Student: The target is a GreA/GreB family elongation factor from Shewanella: MLLDKAAIFAVISDQLRLLTQVAIAAANQAHETATHSETVARSKYETFGLEAAYLAHGQAQRVADCKAAEGMFDALKIRDFTENDAIDYGAVVIVCDCEERAQLLLIGPAAGGVRVKLPLSVAELPQELDELMVITPSSPLGSALMGRYQDDEVVIHICGEPKQYVVLWIG

The starting minibinder is: SNGMTLEELLALYTRLVEELRAKRGGKVTPAIHFYYGLIEEAQAFIASGSDDEQNRERLKRRLRKLISWISKRLQ

Structure prediction before any mutation:
């Protein structure tokens, strides 16, 4: 099965850059609100200005986080994985649960939960697997997958119940 | 399944995949698609007449792991 990883990473990077631009726009808007509040602020209106300043600080942190995620993905070495390779950062992984529901994942250094839609030309995959989700080792499933091989079973626990997956494919 | 030949493992695996598919109303799910892929790969290897022992053991290992997984789903 063929997989164009350079194209997949490009789609992820484009999404991360979009998220950064959204965060920058939100930060600029919060800054403008805080500055406007200061121009009309008196002692009894200082609380409004402080709330806007807290929002502006939180948005600036969000921008920094988004940029860090871009950098970590840009620094990640793109390579192909085979069944002889343990799952590690940059691996594309297909897992299946007990109800035969398959998921297309990429093990990333950041940006867990980010989803991207893949054009069919990027990978020779069933049409149902056209969305990729980035996961990280900080999640239960990401942690359980690290170091595993194709065809391995992994078990995680949610609310005291075991949830089982099999690794169908690594790329 | 540990003492079985590649051909015996493939026959068992194929039967289990078809049983699973029947349990799902004959639907080829994304997971079943990948299960069929291994059938095709193993059949092609056997048909080739190759004496590549390393690849034979690789295919047997894959079949054993997925037999275990699919068997649990059928219970």
């Amino acid at each position: 099965m063929l997989l164009d990883k350079a194209a997949i990473f490009a789609v992820i990077s484009d999404q991360l850059r979009l998220l950064t631009q959204v965060a920058i726009a939100a930060a600029n808007q919060a800054h403008e609100t805080a500055t406007h509040s200061e121009t009309v602020a008196r002692s009894k209106y200082e609380t409004f200005g402080l709330e806007a300043a807290y929002l502006a600080h939180g948005q600036a942190q969000r921008v920094a986080d988004c940029k860090a995620a871009e950098g970590m993905f840009d620094a990640l070495k793109i390579r192909d994985f085979t069944e002889n390779d343990a799952i590690d950062y940059g691996a594309v992984v297909i897992v299946c649960d007990c109800e035969e529901r398959a998921q297309l994942l990429l093990i990333g250094p950041a940006a867990g939960g980010v989803r991207v839609k893949l054009p069919l030309s990027v990978a020779e995959l069933p049409q149902e697997l056209d969305e990729l989700m980035v996961i990280t080792p900080s999640s239960p499933l990401g942690s359980a997958l690290m170091g595993r091989y194709q065809d391995d079973e992994v078990v995680i626990h949610i609310c005291g119940e075991p949830k089982q997956y099999v690794v169908l494919w690594i790329g | 399944s540990n003492g079985m030949t590649l051909e015996e493992l493939l026959a068992l695996y194929t039967r289990l995949v078809e049983e699973l598919r029947a349990k799902r109303g004959g639907k080829v799910t994304p997971a079943i698609h990948f299960y069929y892929g291994l059938i095709e790969e193993a059949q092609a290897f056997i048909a080739s007449g190759s004496d590549d022992e390393q690849n034979r053991e690789r295919l047997k290992r894959r079949l054993r792991k997925l037999i275990s997984w699919i068997s649990k789903r059928l219970q």

Tutor: All structures and binding effects here are computed, not measured.

Student: The first step changes the binder's Arg24 to Gln, Arg58 to Ile and Arg62 to Gln. What happens?

Tutor: Predicted binding is far weaker, with no reliable placement of the binder. Arg24, on helix 1, pairs with target Glu100; on helix 3, both arginines pair with target Glu83, and Arg62 also with Asp151. Losing these salt bridges together is probably costly. The start remains the template, our best design so far.

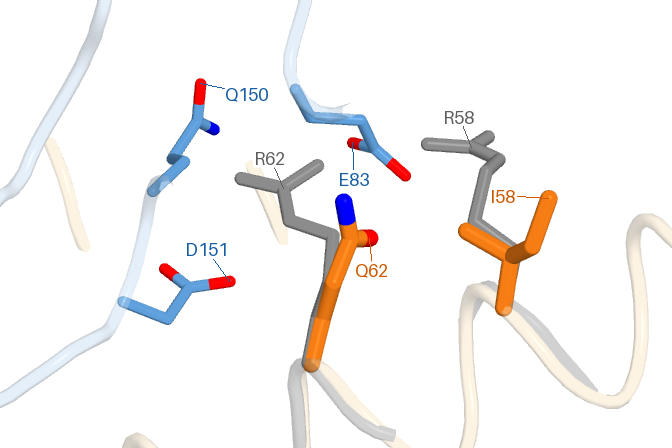
Arg62 to Gln and Arg58 to Ile (old side chains gray, new orange), overlaid near target Glu83, Gln150 and Asp151 (blue). The close-ups each come from a single predicted structure, whose polar contacts are dashed; the description keeps to bonds found in a majority of the models.

Student: What about Arg58 to Ser and Arg73 to Leu?

Tutor: Predicted affinity falls sharply, and the binder sits differently. Ser58 loses target Glu83. Arg73 lies against target Cys98 and hydrogen-bonds to Gln164, whereas leucine, unable to form that bond, only grazes Met1, Leu168 and Trp169.

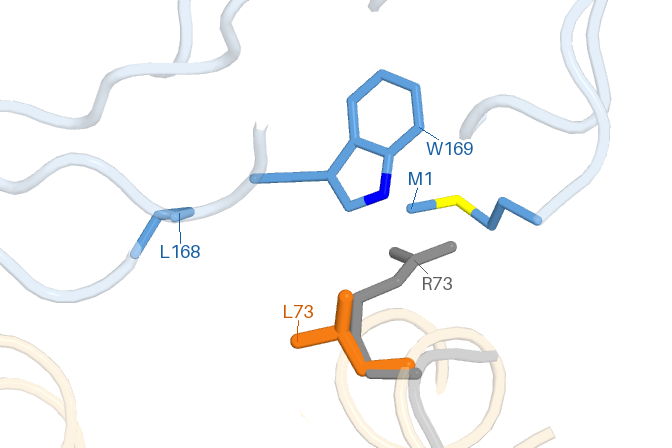
Arg73 to Leu, overlaid near target Met1, Leu168 and Trp169.

Student: And Leu20 to Ile, Lys65 to Glu and Trp69 to Phe?

Tutor: Predicted binding is greatly reduced, without a convincing complex. Trp69 covers target Asp97, Cys98, Glu153 and the strand from Gln164 to Val166, perhaps too much surface for a smaller ring. Glu65 would also put negative charge where lysine pairs with target Asp152.

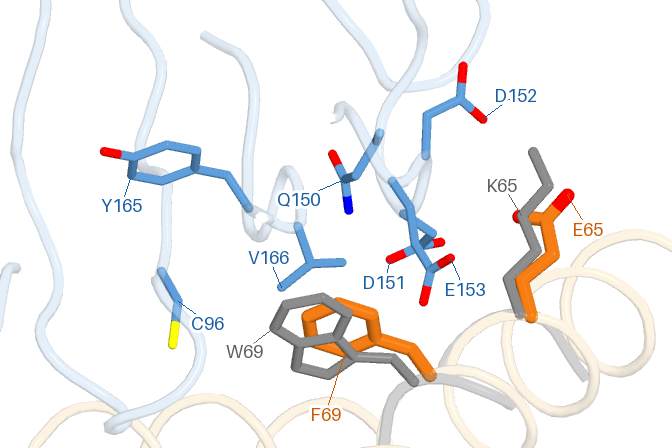
Trp69 to Phe and Lys65 to Glu, overlaid near target Asp151, Asp152, Glu153 and Val166.

Student: How do Leu20 to Met, His33 to Arg and Arg58 to Lys fare?

Tutor: Predicted affinity is much lower. They still touch target Glu100, Pro126 and Glu83, respectively, but Lys58 lacks arginine's salt bridge. The contacts otherwise say little about so large a drop.

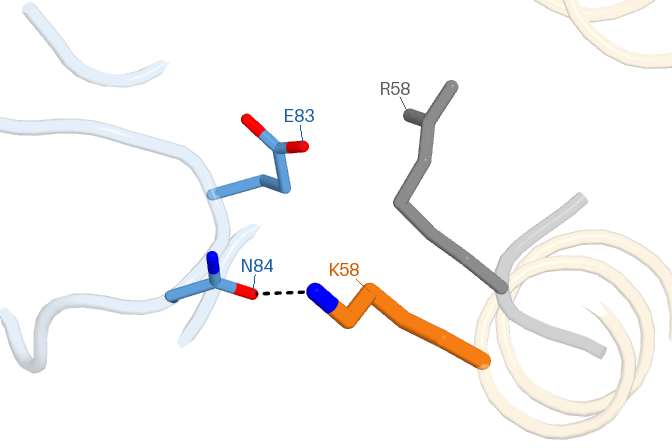
Arg58 to Lys beside target Glu83 and Asn84.

Student: Suppose we change Arg24 to Met and Ala31 to Leu?

Tutor: That is predicted to be strongly deleterious, leaving no dependable pose. Ala31, on helix 2, fits against target Cys96 and Glu100, where leucine may be too bulky. Methionine also cannot keep the salt bridge to Glu100.

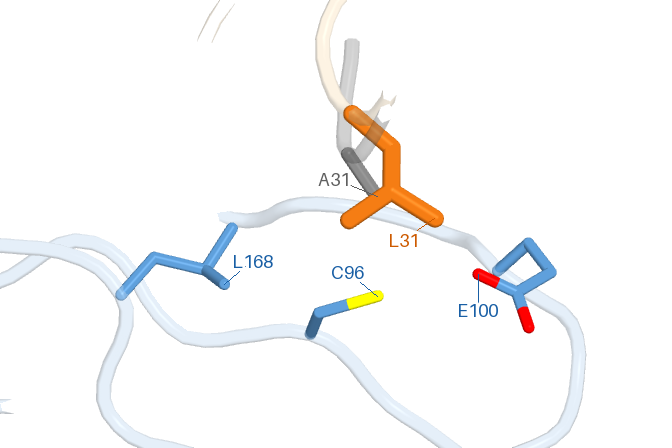
Ala31 to Leu beside target Cys96, Glu100 and Leu168.

Student: What of Lys65 to Val, Trp69 to Phe and Arg73 to Phe?

Tutor: Predicted binding is much weaker, and the binder shifts. Val65 now meets target Glu128, Phe69 meets target Ile94, Ala102, Pro126 and Leu129, and Phe73 meets target Met1, Leu168 and Trp169. The greasier helix 3 seems drawn to the hydrophobic patch that helix 2 normally occupies.

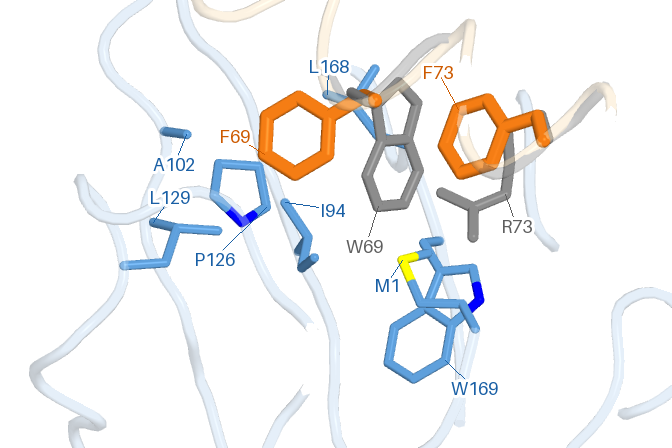
Trp69 to Phe and Arg73 to Phe, overlaid near target Ile94, Pro126, Leu168 and Trp169.

Student: Next come Ala31 to Ile, Phe34 to His and Leu66 to Met.

Tutor: Predicted affinity decreases steeply, and the placement is uncertain. Phe34 rests on that patch, against target Met1, Ile94, Pro126, Leu168 and Trp169, which probably suit polar histidine poorly. Crowding at position 31, or replacing Leu66 beside target Asp151, could contribute.

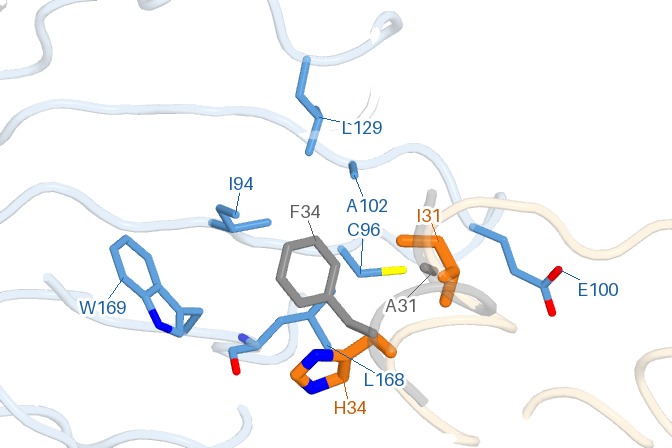
Phe34 to His and Ala31 to Ile near target Ile94, Cys96, Leu168 and Trp169.

Student: And Leu20 to His, Phe34 to Trp and Ser68 to Asn?

Tutor: Predicted affinity is far lower. His20 and Thr29 gain hydrogen bonds to target Glu100, and Arg73 a salt bridge, while Asn68 makes no lasting contact. However, Trp34 loses target Pro126, and binder Tyr35 loses target Leu168. Added polar contacts may not compensate for disturbed hydrophobic packing.

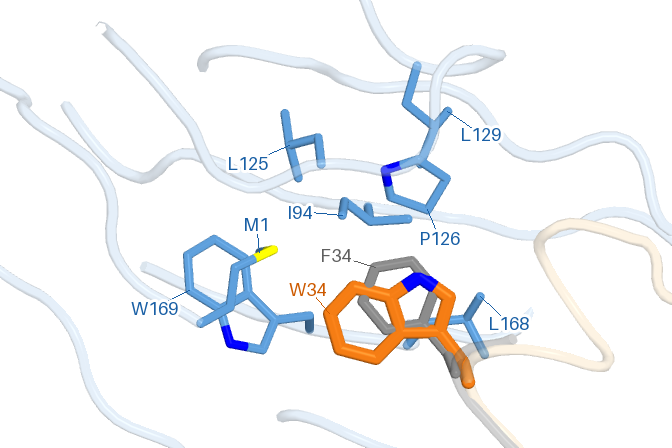
Phe34 to Trp among target Met1, Ile94, Pro126, Leu168 and Trp169.

Student: What do Lys65 to Ala and Arg73 to Asn do?

Tutor: Predicted binding is improved, making this the template. Ala65 gives up the salt bridge to target Asp152, Asn73 keeps target Cys98 without bonding to Gln164, and binder Leu66 loosens from target Asp151. These losses don't explain the gain, but they suggest both bonds are dispensable.

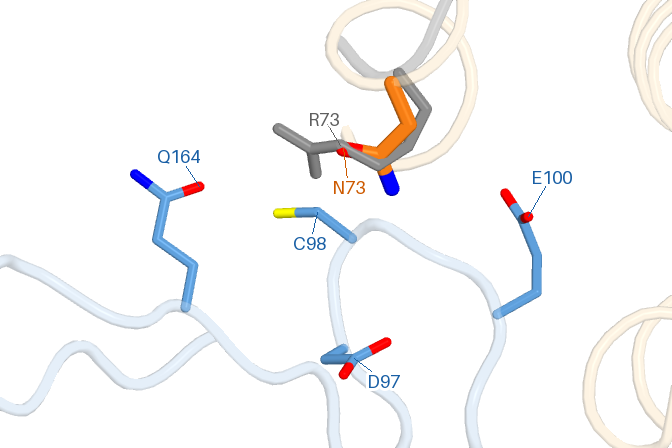
Arg73 to Asn near target Asp97, Cys98, Glu100 and Gln164.

Student: From there, what about Pro30 to Lys, Arg58 to Val and Trp69 to Thr?

Tutor: Predicted binding is severely reduced, with no trustworthy pose. Pro30 normally nestles against target Glu128 and Leu129. Valine cannot pair with target Glu83, and threonine offers little of tryptophan's broad surface, so any of these substitutions could matter.

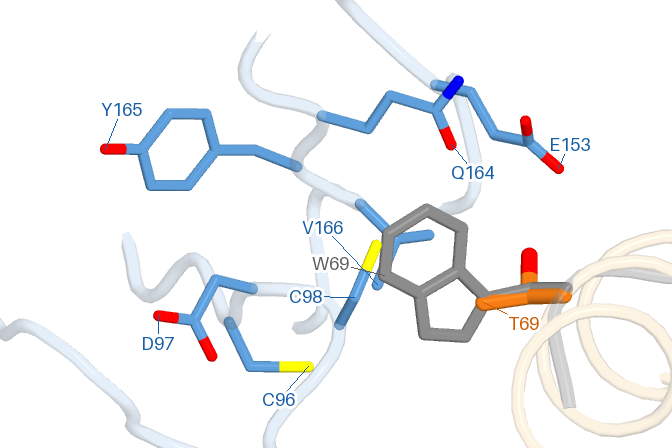
Trp69 to Thr, overlaid near target Cys98, Glu153, Tyr165 and Val166.

Student: How about Ile32 to Gln, His33 to Gln and Glu40 to Arg?

Tutor: Predicted affinity increases, and all three join the template. Unlike isoleucine, Gln32 engages target Glu100, its amide supplying a hydrogen bond. Gln33 keeps target Pro126, while binder Arg24 switches from target Glu100 to the Cys98 backbone. Arg40 has no stable contact, though its charge may complement this acidic site.

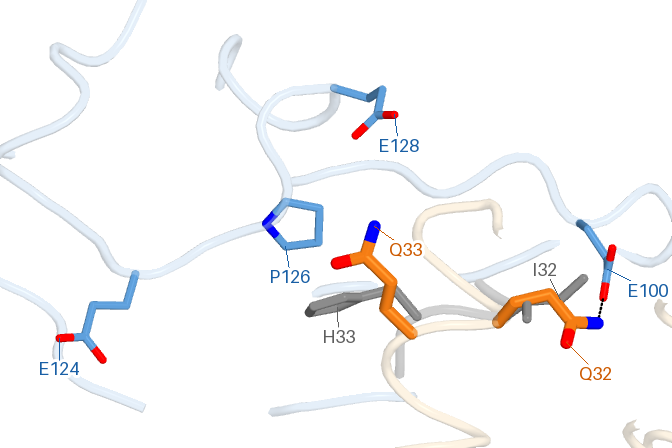
His33 to Gln and Ile32 to Gln near target Glu100 and Pro126.

Student: Then Tyr35 to Arg, Trp69 to Leu and Asn73 to Phe?

Tutor: This step is predicted to be highly deleterious, and no clear complex emerges. Tyr35 only brushes the target and Asn73 touches target Cys98, so losing the extensive packing of Trp69 is a plausible cause, though it isn't isolated.

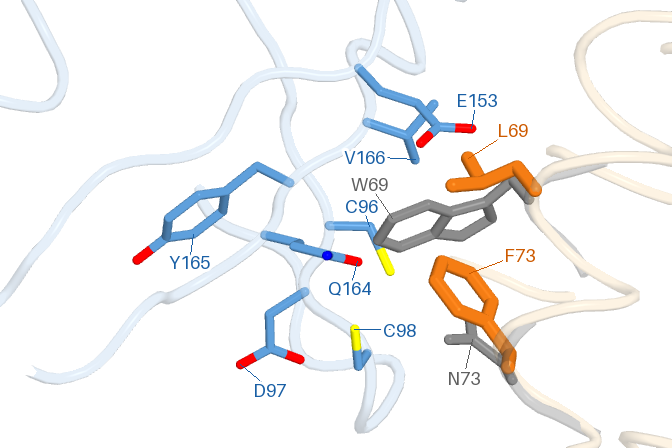
Trp69 to Leu and Asn73 to Phe, overlaid near target Cys98, Glu153 and Val166.

Student: What follows from Arg24 to Ser, Arg62 to Met and Ser68 to Val?

Tutor: Predicted binding is far weaker, with the pose unresolved. Serine is probably too short for Arg24's hydrogen bond to target Cys98, and neutral methionine cannot replace Arg62's salt bridge to target Asp151. Ser68 has only a glancing contact with target Glu153 to lose.

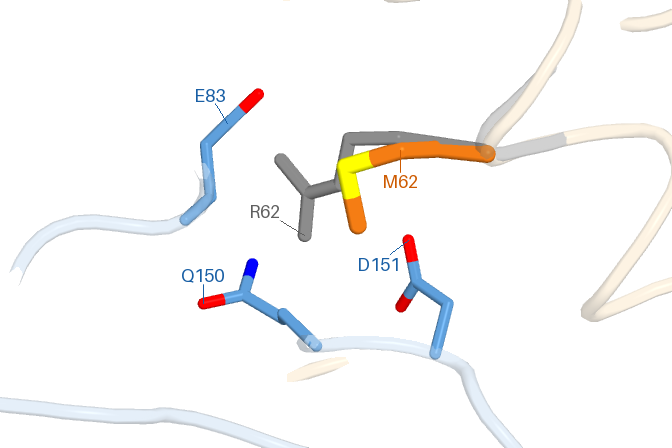
Arg62 to Met, overlaid near target Glu83, Gln150 and Asp151.

Student: And Arg58 to Lys, Leu66 to Phe and Lys72 to Arg?

Tutor: Predicted affinity is lower, so the template stands. Lys58 and Arg72 preserve the salt bridges to target Glu83 and Glu153, and Phe66 packs more fully than leucine, against target Asp151, Val166 and Leu168. The contacts don't account for the decline.

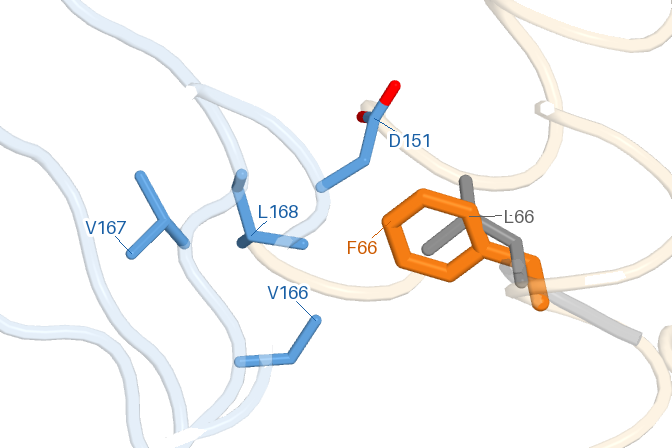
Leu66 to Phe beside target Asp151, Val166 and Leu168.

Student: What about Arg24 to Tyr, Leu66 to His and Leu74 to Val?

Tutor: Predicted binding is stronger, and all three are kept. Tyr24 trades the bond to target Cys98 for packing along Glu99 and Glu100. His66 hydrogen-bonds to target Asp151, which leucine, methionine and phenylalanine side chains cannot do. Val74 makes no consistent contact, and binder Tyr35 replaces Gln32 in bonding to target Glu100. No single substitution can take the credit.

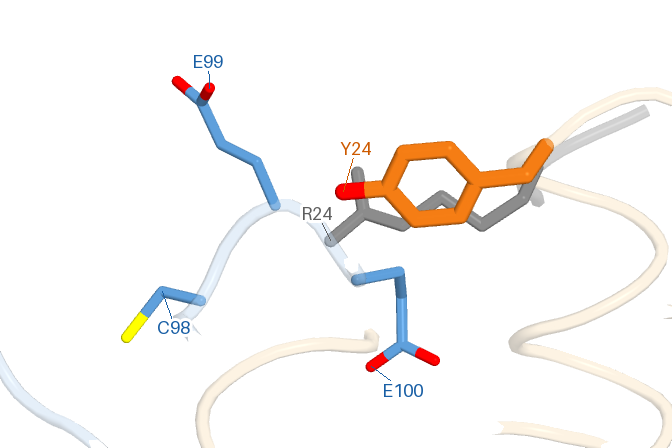
Arg24 to Tyr beside target Cys98, Glu99 and Glu100.

Student: Which design is best overall?

Tutor: This one, with predicted affinity far higher than at the start. It carries Tyr24, Gln32, Gln33, Arg40, Ala65, His66, Asn73 and Val74: SNGMTLEELLALYTRLVEELRAKYGGKVTPAQQFYYGLIREAQAFIASGSDDEQNRERLKRRLRAHISWISKNVQ

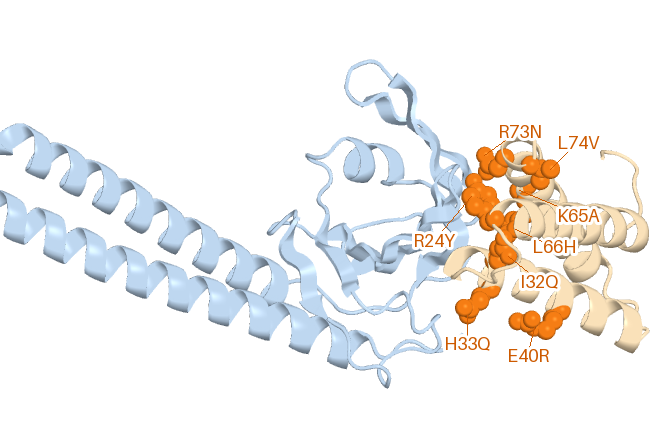
The final complex, with the target pale blue, the binder pale orange and substituted side chains as orange spheres.

Student: So what does this target want from a binder?

Tutor: The substitutions come in groups, so individual preferences are inferences. The predictions favor two aromatic anchors: Phe34 on the target's hydrophobic patch around Ile94 and Trp169, and Trp69 across target Cys98 and Val166. They favor positive partners for the target's acids: Arg58 for Glu83, Arg62 for Asp151 and Lys72 for Glu153. His66 and Tyr35 add hydrogen bonds to target Asp151 and Glu100, Leu20 and Tyr24 pack beside target Glu100, and Pro30 and Gln33 meet the target's Pro126 loop.

They disfavor designs that replace either anchor, give up Arg58 or Arg62, enlarge Ala31, or put a large hydrophobic side chain at binder position 73. Extra contacts alone do not ensure stronger predicted binding.